# Minibinder design against a bacterial DUF1499 domain-containing protein

Target sequence: MVAKFFAGKRPDSLGVKGNQLGGCPDSPNCVCSHLSAMDKVHSIDPISYNSSAAEAIAKIKTIVQAMPKTQIIAETDNYLYAEFTSQLMGFVDDVEFLVYDNPKVIHVRSASRLGRSDLGVNRKRIEEIRSQFNR

Starting binder sequence: HVYSEEEARPLFQELKRQFSVLWNKLMDPNEEMSPAERRRYIAGLRGLRDFVRENREVLEKITADDEGDQLTLKVIAEALERV

In silico complex, binder last:
């Protein structure tokens, strides 16, 4: 089991507080859909859905489980948290989904544990998931 | 391991990201870093060096059409050889 000299420590900021995902630190290696669109570094659109909330979270889980090097860490009726482990040195990014029923959107947060820059990896991941969700 | 072009494209993106994270931490004079942590970061950079050494031909091939990517690969490869 060699995985993960660079996994880092699972941050305390994960989870739902006040019916929201956490925001982002100053570092640009985080995107979150709760943030203002004026924050172009960190903001990202939530994922729209038109099914039941239960169907939406199940679809996200299926998409995430099909992606490489993922592990579901926590799951409730409207919340999903997965770790994504990179190739090469095994960096871990924490990816969270929180389903709202009114409006019907899935809020998202994707953040790296280590460093400051991610060269757009977290944003690209969410856009790939959105793309698969809308197929 | 030697990767195909299809496999190497996302790995080049991870190479850039991971090099930046490890290198910037190691070289930042304001960061406190224990001797053990420093050794770990150097080992990580050497792992990236081995990846580049083993896959240099495919990395050059997939970056050939973008001058920015060509320069980035050259700079990273040269830095990794000094670690």
């Amino acid at each position: 089991m060699v995985a993960k000299f660079f996994a880092g420590k699972r941050p305390d900021s994960l989870g739902v507080k006040g019916n929201q995902l956490g925001g982002c630190p100053d570092s640009p290696n985080c995107v979150c859909s709760h943030l203002s669109a004026m924050d172009k570094v960190h903001s990202i659109d939530p994922i729209s859905y038109n099914s039941s909330a239960a169907e939406a979270i199940a679809k996200i889980k299926t998409i995430v489980q099909a992606m490489p090097k993922t592990q579901i860490i926590a799951e409730t009726d409207n919340y999903l948290y997965a770790e994504f482990t990179s190739q090469l040195m095994g960096f871990v990014d924490d990816v969270e989904f929180l389903v709202y029923d009114n409006p019907k959107v899935i809020h998202v947060r994707s953040a790296s544990r280590l460093g400051r820059s991610d060269l757009g990896v977290n944003r690209k991941r969410i856009e790939e998931i959105r793309s698969q969700f809308n197929r | 391991h030697v990767y195909s072009e299809e496999e190497a494209r996302p790995l080049f993106q991870e190479l850039k990201r991971q090099f930046s994270v490890l290198w910037n931490k190691l070289m930042d004079p304001n960061e406190e870093m224990s001797p053990a942590e420093r050794r770990r970061y150097i080992a990580g950079l050497r792992g990236l060096r081995d990846f580049v050494r083993e896959n240099r031909e495919v990395l050059e091939k997939i970056t050939a059409d973008d001058e920015g990517d060509q320069l980035t690969l050259k700079v990273i490869a040269e830095a990794l050889e000094r670690v």

The site on this bacterial DUF1499 protein lay mostly in loops. Target Phe5, Phe6, Leu88 and Met89, with Phe91 on a strand, offered hydrophobic surface, while target Ser86, Gln87, Asp93 and Ser112 offered polar partners. Target residues between Leu114 and Arg125 completed the site, which the 83-residue binder met with its first two helices.

All structures and binding effects described here were predicted by computation, and none was measured in a laboratory. Each mutant was compared with the reference, meaning the best design up to that point. Changes always refer to binder residues.

## Helix 1 and the binder's loops

The first mutant carried Val21→Ile, in helix 1, where valine packed against target Phe91, Leu114 and Gly115. The modelled interface deteriorated. Isoleucine kept Phe91 and Gly115 but lost Leu114, and binder Arg17 came off target Phe91. The extra carbon may have shifted the local packing, at least with the neighbouring residues unchanged.

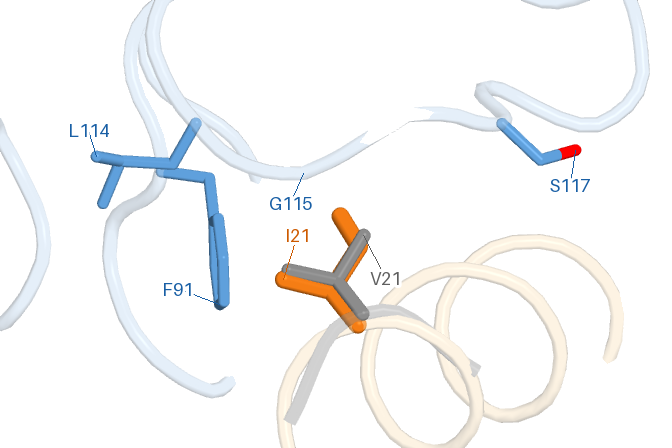
Val21→Ile beside target Phe91, Leu114, Gly115 and Ser117, with the old side chain in gray, the new one in orange and target residues in blue. Each close-up shows one of several predicted models, with close polar atoms joined by dashes; some don't hold up in repeat predictions, and the text doesn't count them.

Glu32→Arg reversed the charge of a loop residue that had no lasting contact with the target. Predicted binding stayed about the same. Arginine found no partner either, which probably made the charge there unimportant.

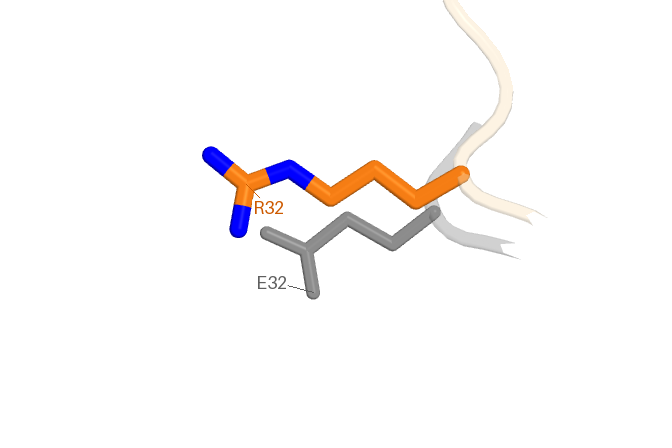
Glu32→Arg, with no target residue near enough to show.

Leu15→Met altered a helix 1 residue that only grazed target Leu88. This change was expected to hurt. Methionine grazed Leu88 just as lightly, and binder Gln18 gained packing against target Met89, so the contacts did not explain the setback.

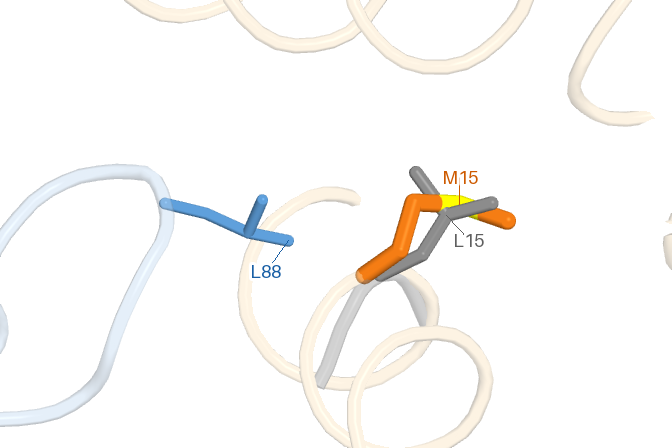
Leu15→Met near target Leu88.

Leu11→Lys put a charge in helix 1 where leucine rested on target Gln87 and Leu88. The modelled interface deteriorated sharply, and the binder could no longer be placed with confidence. Lysine's charged tip favors water and was probably a poor substitute for leucine against the nonpolar Leu88.

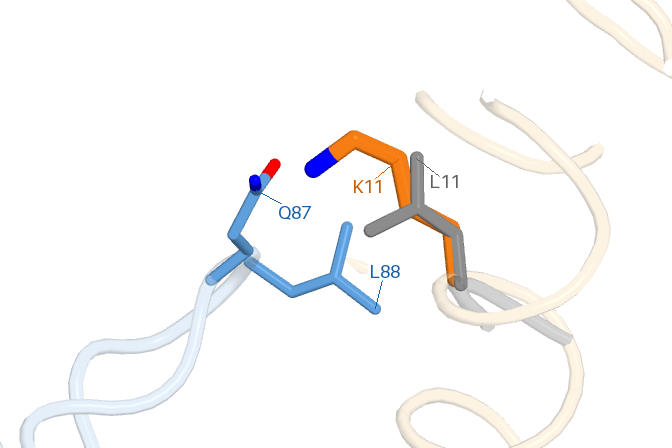
Lys from Leu11→Lys, overlaid on the reference pose beside target Gln87 and Leu88.

His1→Gln changed the binder's N-terminal residue, which made no steady contact with the target. The prediction hardly moved. Glutamine likewise stayed out of the interface.

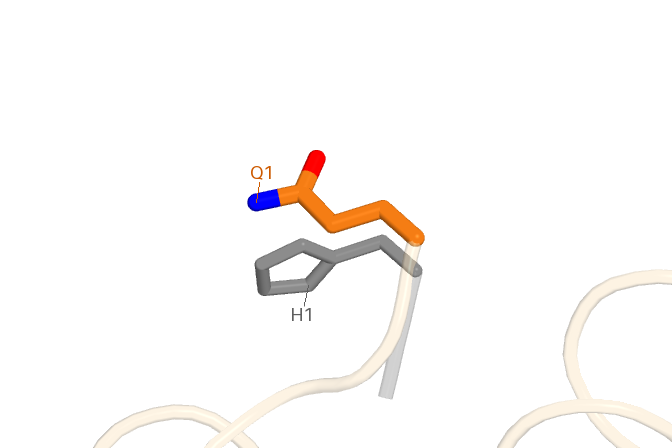
His1→Gln, with no target residue within drawing range.

## The two helices around target Leu88, Met89 and Phe91

Gly47→Trp added a large ring to helix 2, where glycine just brushed target Met89. The outcome was a poorer modelled interface. Tryptophan did pack on target Leu88 and Met89, while binder Glu14 gained contact with Leu88 and binder Gln18 with Met89. More contact thus did not mean a better design, perhaps because the ring crowded this target loop.

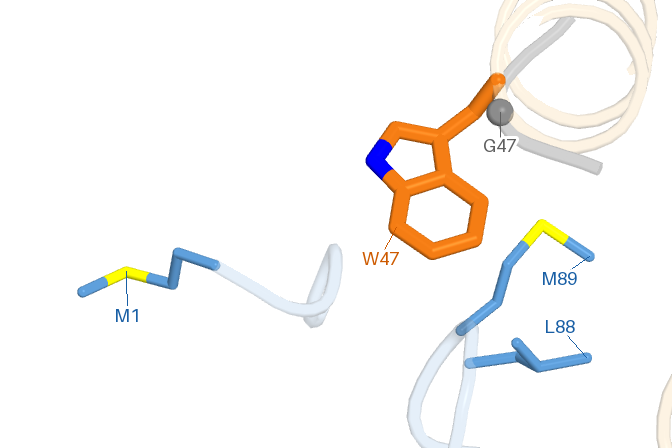
Gly47→Trp with target Met1, Leu88 and Met89.

One mutant combined Ser4→Thr, Val21→Ile and Leu22→Ile. Ser4 sat in a loop without a steady target partner. In helix 1, Val21 touched target Phe91, Leu114 and Gly115, and Leu22 touched target Phe6 and Phe91. Together the changes were expected to be roughly neutral. Both isoleucines kept their predecessors' contacts, and Thr4 made none. Binder Ala43 gained target Phe5, while binder Arg17 lost target Phe91. Since Val21→Ile alone had been predicted to hurt, its companions apparently offset it, with the adjacent Ile22 the likelier cause.

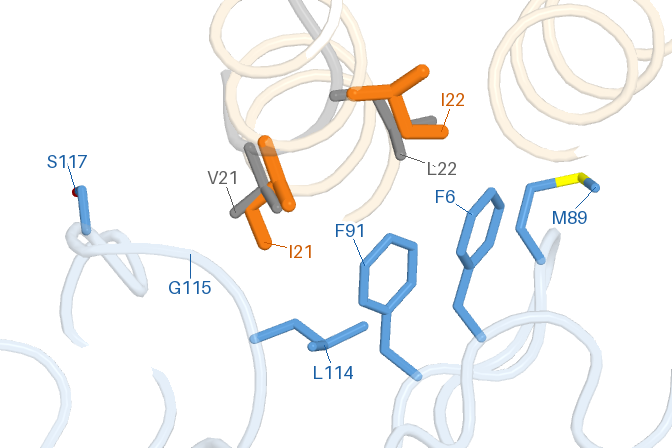
Val21→Ile and Leu22→Ile among target Phe6, Met89, Phe91, Leu114, Gly115 and Ser117.

Gly47→Pro replaced the same helix 2 glycine at the edge of target Met89. It was expected to hurt badly, and no reliable bound arrangement emerged. Proline lacks the backbone NH needed for helical hydrogen bonding and may have distorted the helix right beside binder Leu48. Neither replacement tried at position 47 matched glycine.

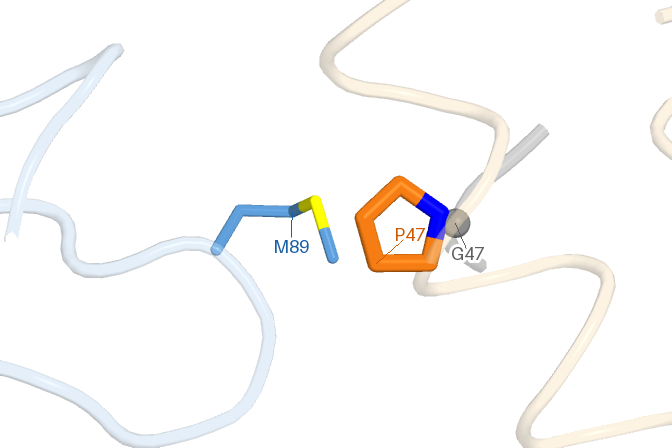
Gly47→Pro, superimposed on the reference pose next to target Met89.

## Arg17 and its neighbours

Arg17→Leu, Gln18→Thr and Tyr41→Asp were made together. In helix 1, Arg17 formed a salt bridge with target Asp93 and a hydrogen bond with Ser112, and packed on Phe91, Asp118, Leu119 and Val121, despite the like charge of target Arg125 nearby. Gln18 hydrogen-bonded to target Ser86 and the backbone of Gln87 and Met89, and leaned on Phe91. Tyr41, in helix 2, lay against target Phe6.

The modelled interface deteriorated severely, leaving the binder's position uncertain. Leucine cannot form a salt bridge, threonine has less reach than glutamine, and aspartate is a poor partner for a phenyl ring. Any of these could have contributed, and the mutant did not separate them.

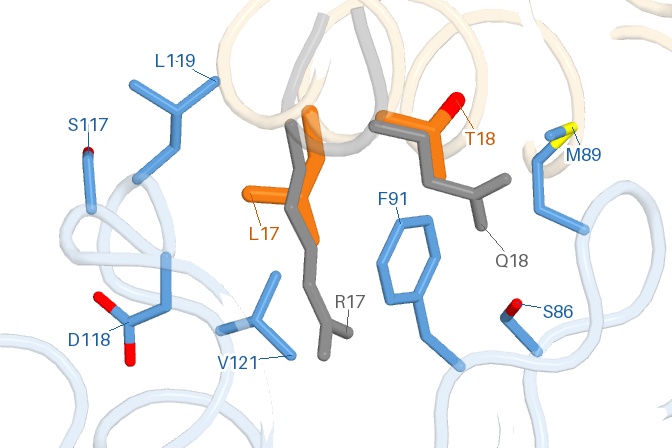
Arg17→Leu and Gln18→Thr with target Ser86, Met89, Phe91, Ser117, Asp118, Leu119 and Val121.

Another mutant grouped Arg17→Glu, Ser20→Trp and Leu22→Tyr in helix 1. Arg17 held the network around target Asp93, Ser20 skimmed target Ser117, and Leu22 packed on target Phe6 and Phe91. This combination was expected to hurt greatly, and it gave no trustworthy model of the complex. Glutamate would have faced the like charge of Asp93, and the two new rings may have been too bulky. Both mutants lacking Arg17 fared very poorly, which suggested an important role without isolating it.

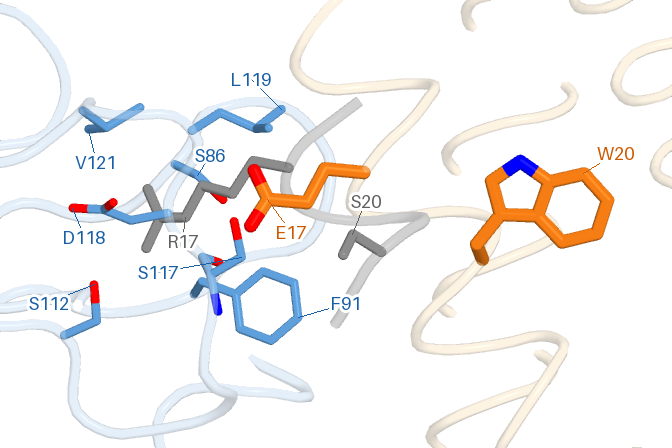
Arg17→Glu and Ser20→Trp with target Ser86, Phe91, Ser112, Ser117, Asp118, Leu119 and Val121.

Ser20→Leu, Val21→Ile and Leu22→Ile covered three consecutive helix 1 positions. Ser20 lay at the fringe of target Ser117, while Val21 and Leu22 shared target Phe91, with the valine also reaching Leu114 and Gly115 and the leucine Phe6. The modelled interface improved, and this mutant became the reference.

Leu20 now packed on target Leu119. Ile21 kept Phe91 and Gly115 but lost Leu114, and Ile22 kept both aromatic partners. Binder Ala43 again gained target Phe5, and binder Arg17 again lost target Phe91. The same isoleucine pair had been neutral alongside Thr4, so the new leucine-to-leucine contact was a plausible source of the gain, although Ser20→Leu was never tried alone.

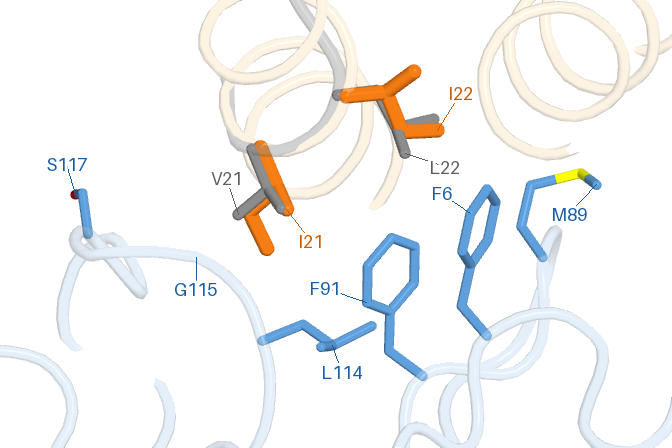
Val21→Ile and Leu22→Ile in the Leu20 mutant, with target Phe6, Met89, Phe91, Leu114, Gly115 and Ser117.

## The N-terminus and helix 2

His1→Gln was repeated on the new reference, where histidine still had no stable target partner. The modelled interface was essentially unchanged. Glutamine again formed no lasting contact, consistent with a terminus that played little part.

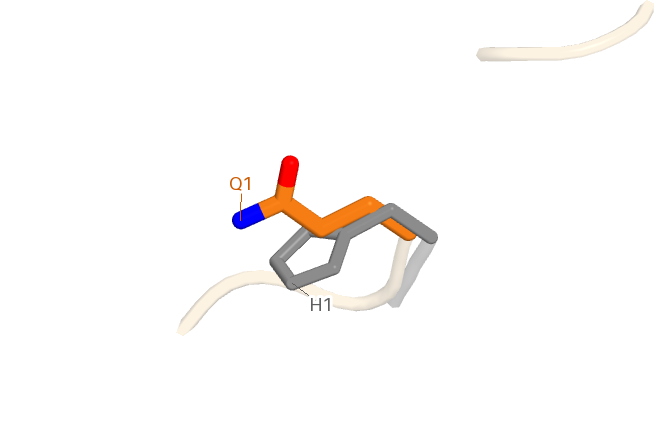
His1→Gln on the updated reference, with no target residue close enough to appear.

Arg38→Lys exchanged one positive side chain for another at a helix 2 position with no steady target contact. The change was expected to help and was carried into the reference. Lysine did not engage the target either, so the contacts offered no explanation.

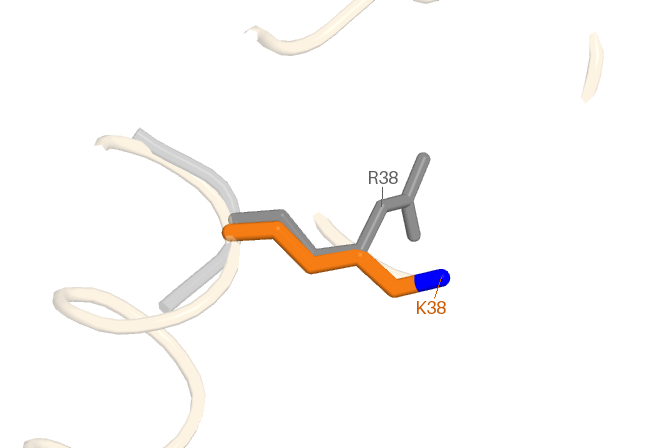
Arg38→Lys, with no target residue in the immediate surroundings.

Leu48→Met altered the helix 2 residue that packed on target Leu88 and Met89. A steep deterioration followed in the model, with no dependable placement of the binder. Methionine is also hydrophobic, but longer, unbranched and more flexible, so this spot probably depended on leucine's shape.

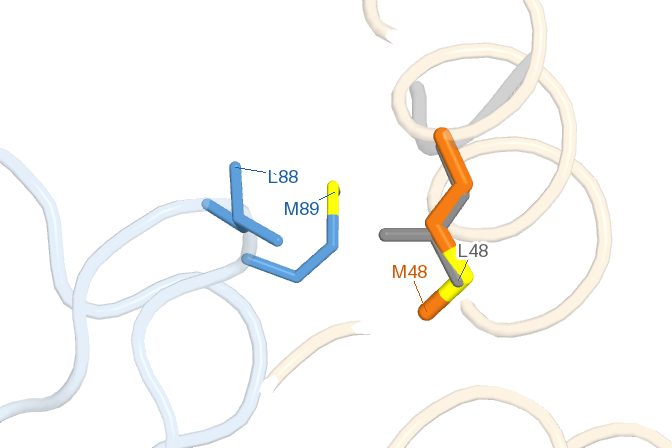
Leu48→Met, laid over the reference pose beside target Leu88 and Met89.

## Helix 1 between target Leu119 and Ser86

Lys16→Trp replaced a helix 1 residue that made only glancing contact with target Leu119. It was expected to hurt. Tryptophan did pack on Leu119, so the contacts gave no clear reason, though a large ring at the rim may have been left partly exposed.

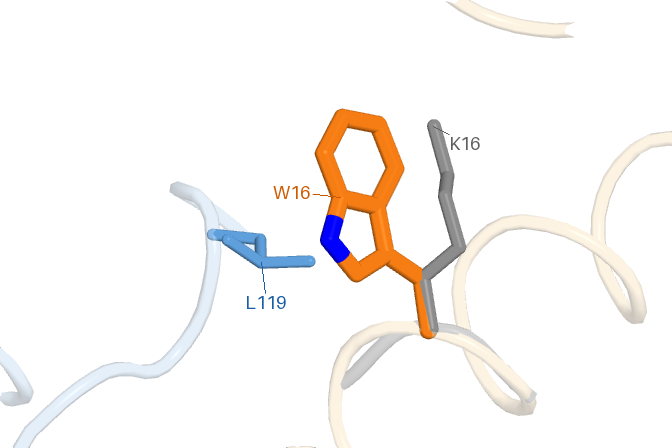
Lys16→Trp next to target Leu119.

Gln18→Glu introduced a negative charge where glutamine hydrogen-bonded to target Ser86 and the backbone of Gln87 and Met89, and packed on Phe91. The modelled interface improved, making this mutant the reference. Glutamate gave up the Gln87 backbone bond but kept the other contacts. Binder Glu14 now bonded to that backbone and packed on target Ser86 and Gln87. A carboxylate is a strong acceptor for hydroxyl and backbone NH groups, so the two glutamates may have suited this stretch better.

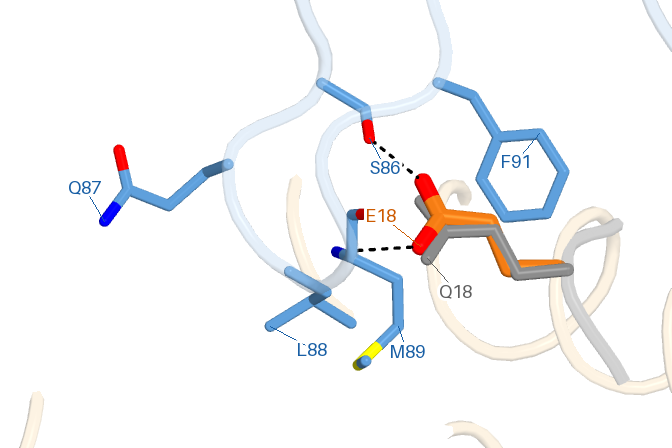
Gln18→Glu with target Ser86, Gln87, Leu88, Met89 and Phe91.

## The whole interface

The best design carried Gln18→Glu, Ser20→Leu, Val21→Ile, Leu22→Ile and Arg38→Lys. Its modelled interface was far better than that of the starting binder and was predicted with confidence.

Final binder sequence: HVYSEEEARPLFQELKREFLIIWNKLMDPNEEMSPAEKRRYIAGLRGLRDFVRENREVLEKITADDEGDQLTLKVIAEALERV

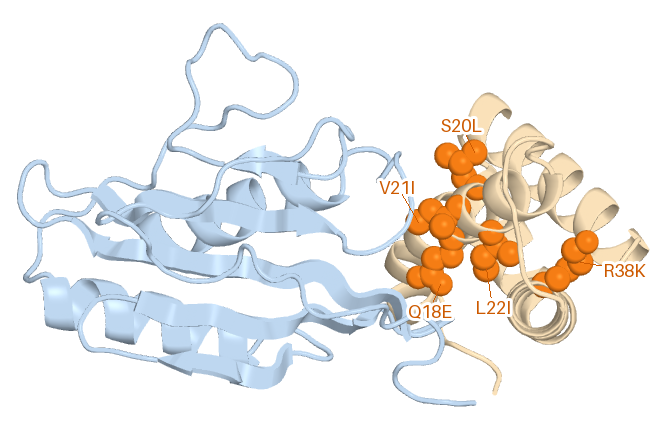
The whole final complex, with the target in pale blue, the binder in pale orange and side chains that differ from the start as orange spheres.

The predictions favored a binder with a polar centre flanked by well-fitted hydrophobic side chains. Binder Arg17 supplied a long, positive side chain for target Asp93 and Ser112. Binder Glu14 and Glu18 supplied hydrogen-bond acceptors along target Ser86 to Met89, and binder Tyr3 added a bond to Gln87.

Binder Leu11, Leu48 and Phe51 gave target Leu88 nonpolar cover, with Leu48 also meeting Met89. Binder Ile21 and Ile22 provided branched side chains against target Phe91, while Ile22, Arg40, Tyr41 and Ala43 together covered target Phe5 and Phe6. The isoleucines were favored in combination with Leu20, although its contact with target Leu119 was not among those of the final model.

The predictions argued against lysine at binder position 11, methionine at 15 or 48, tryptophan at 16 or 47, proline at 47, and Ile21 on its own. They also favored keeping Arg17, although it was only ever replaced alongside other changes.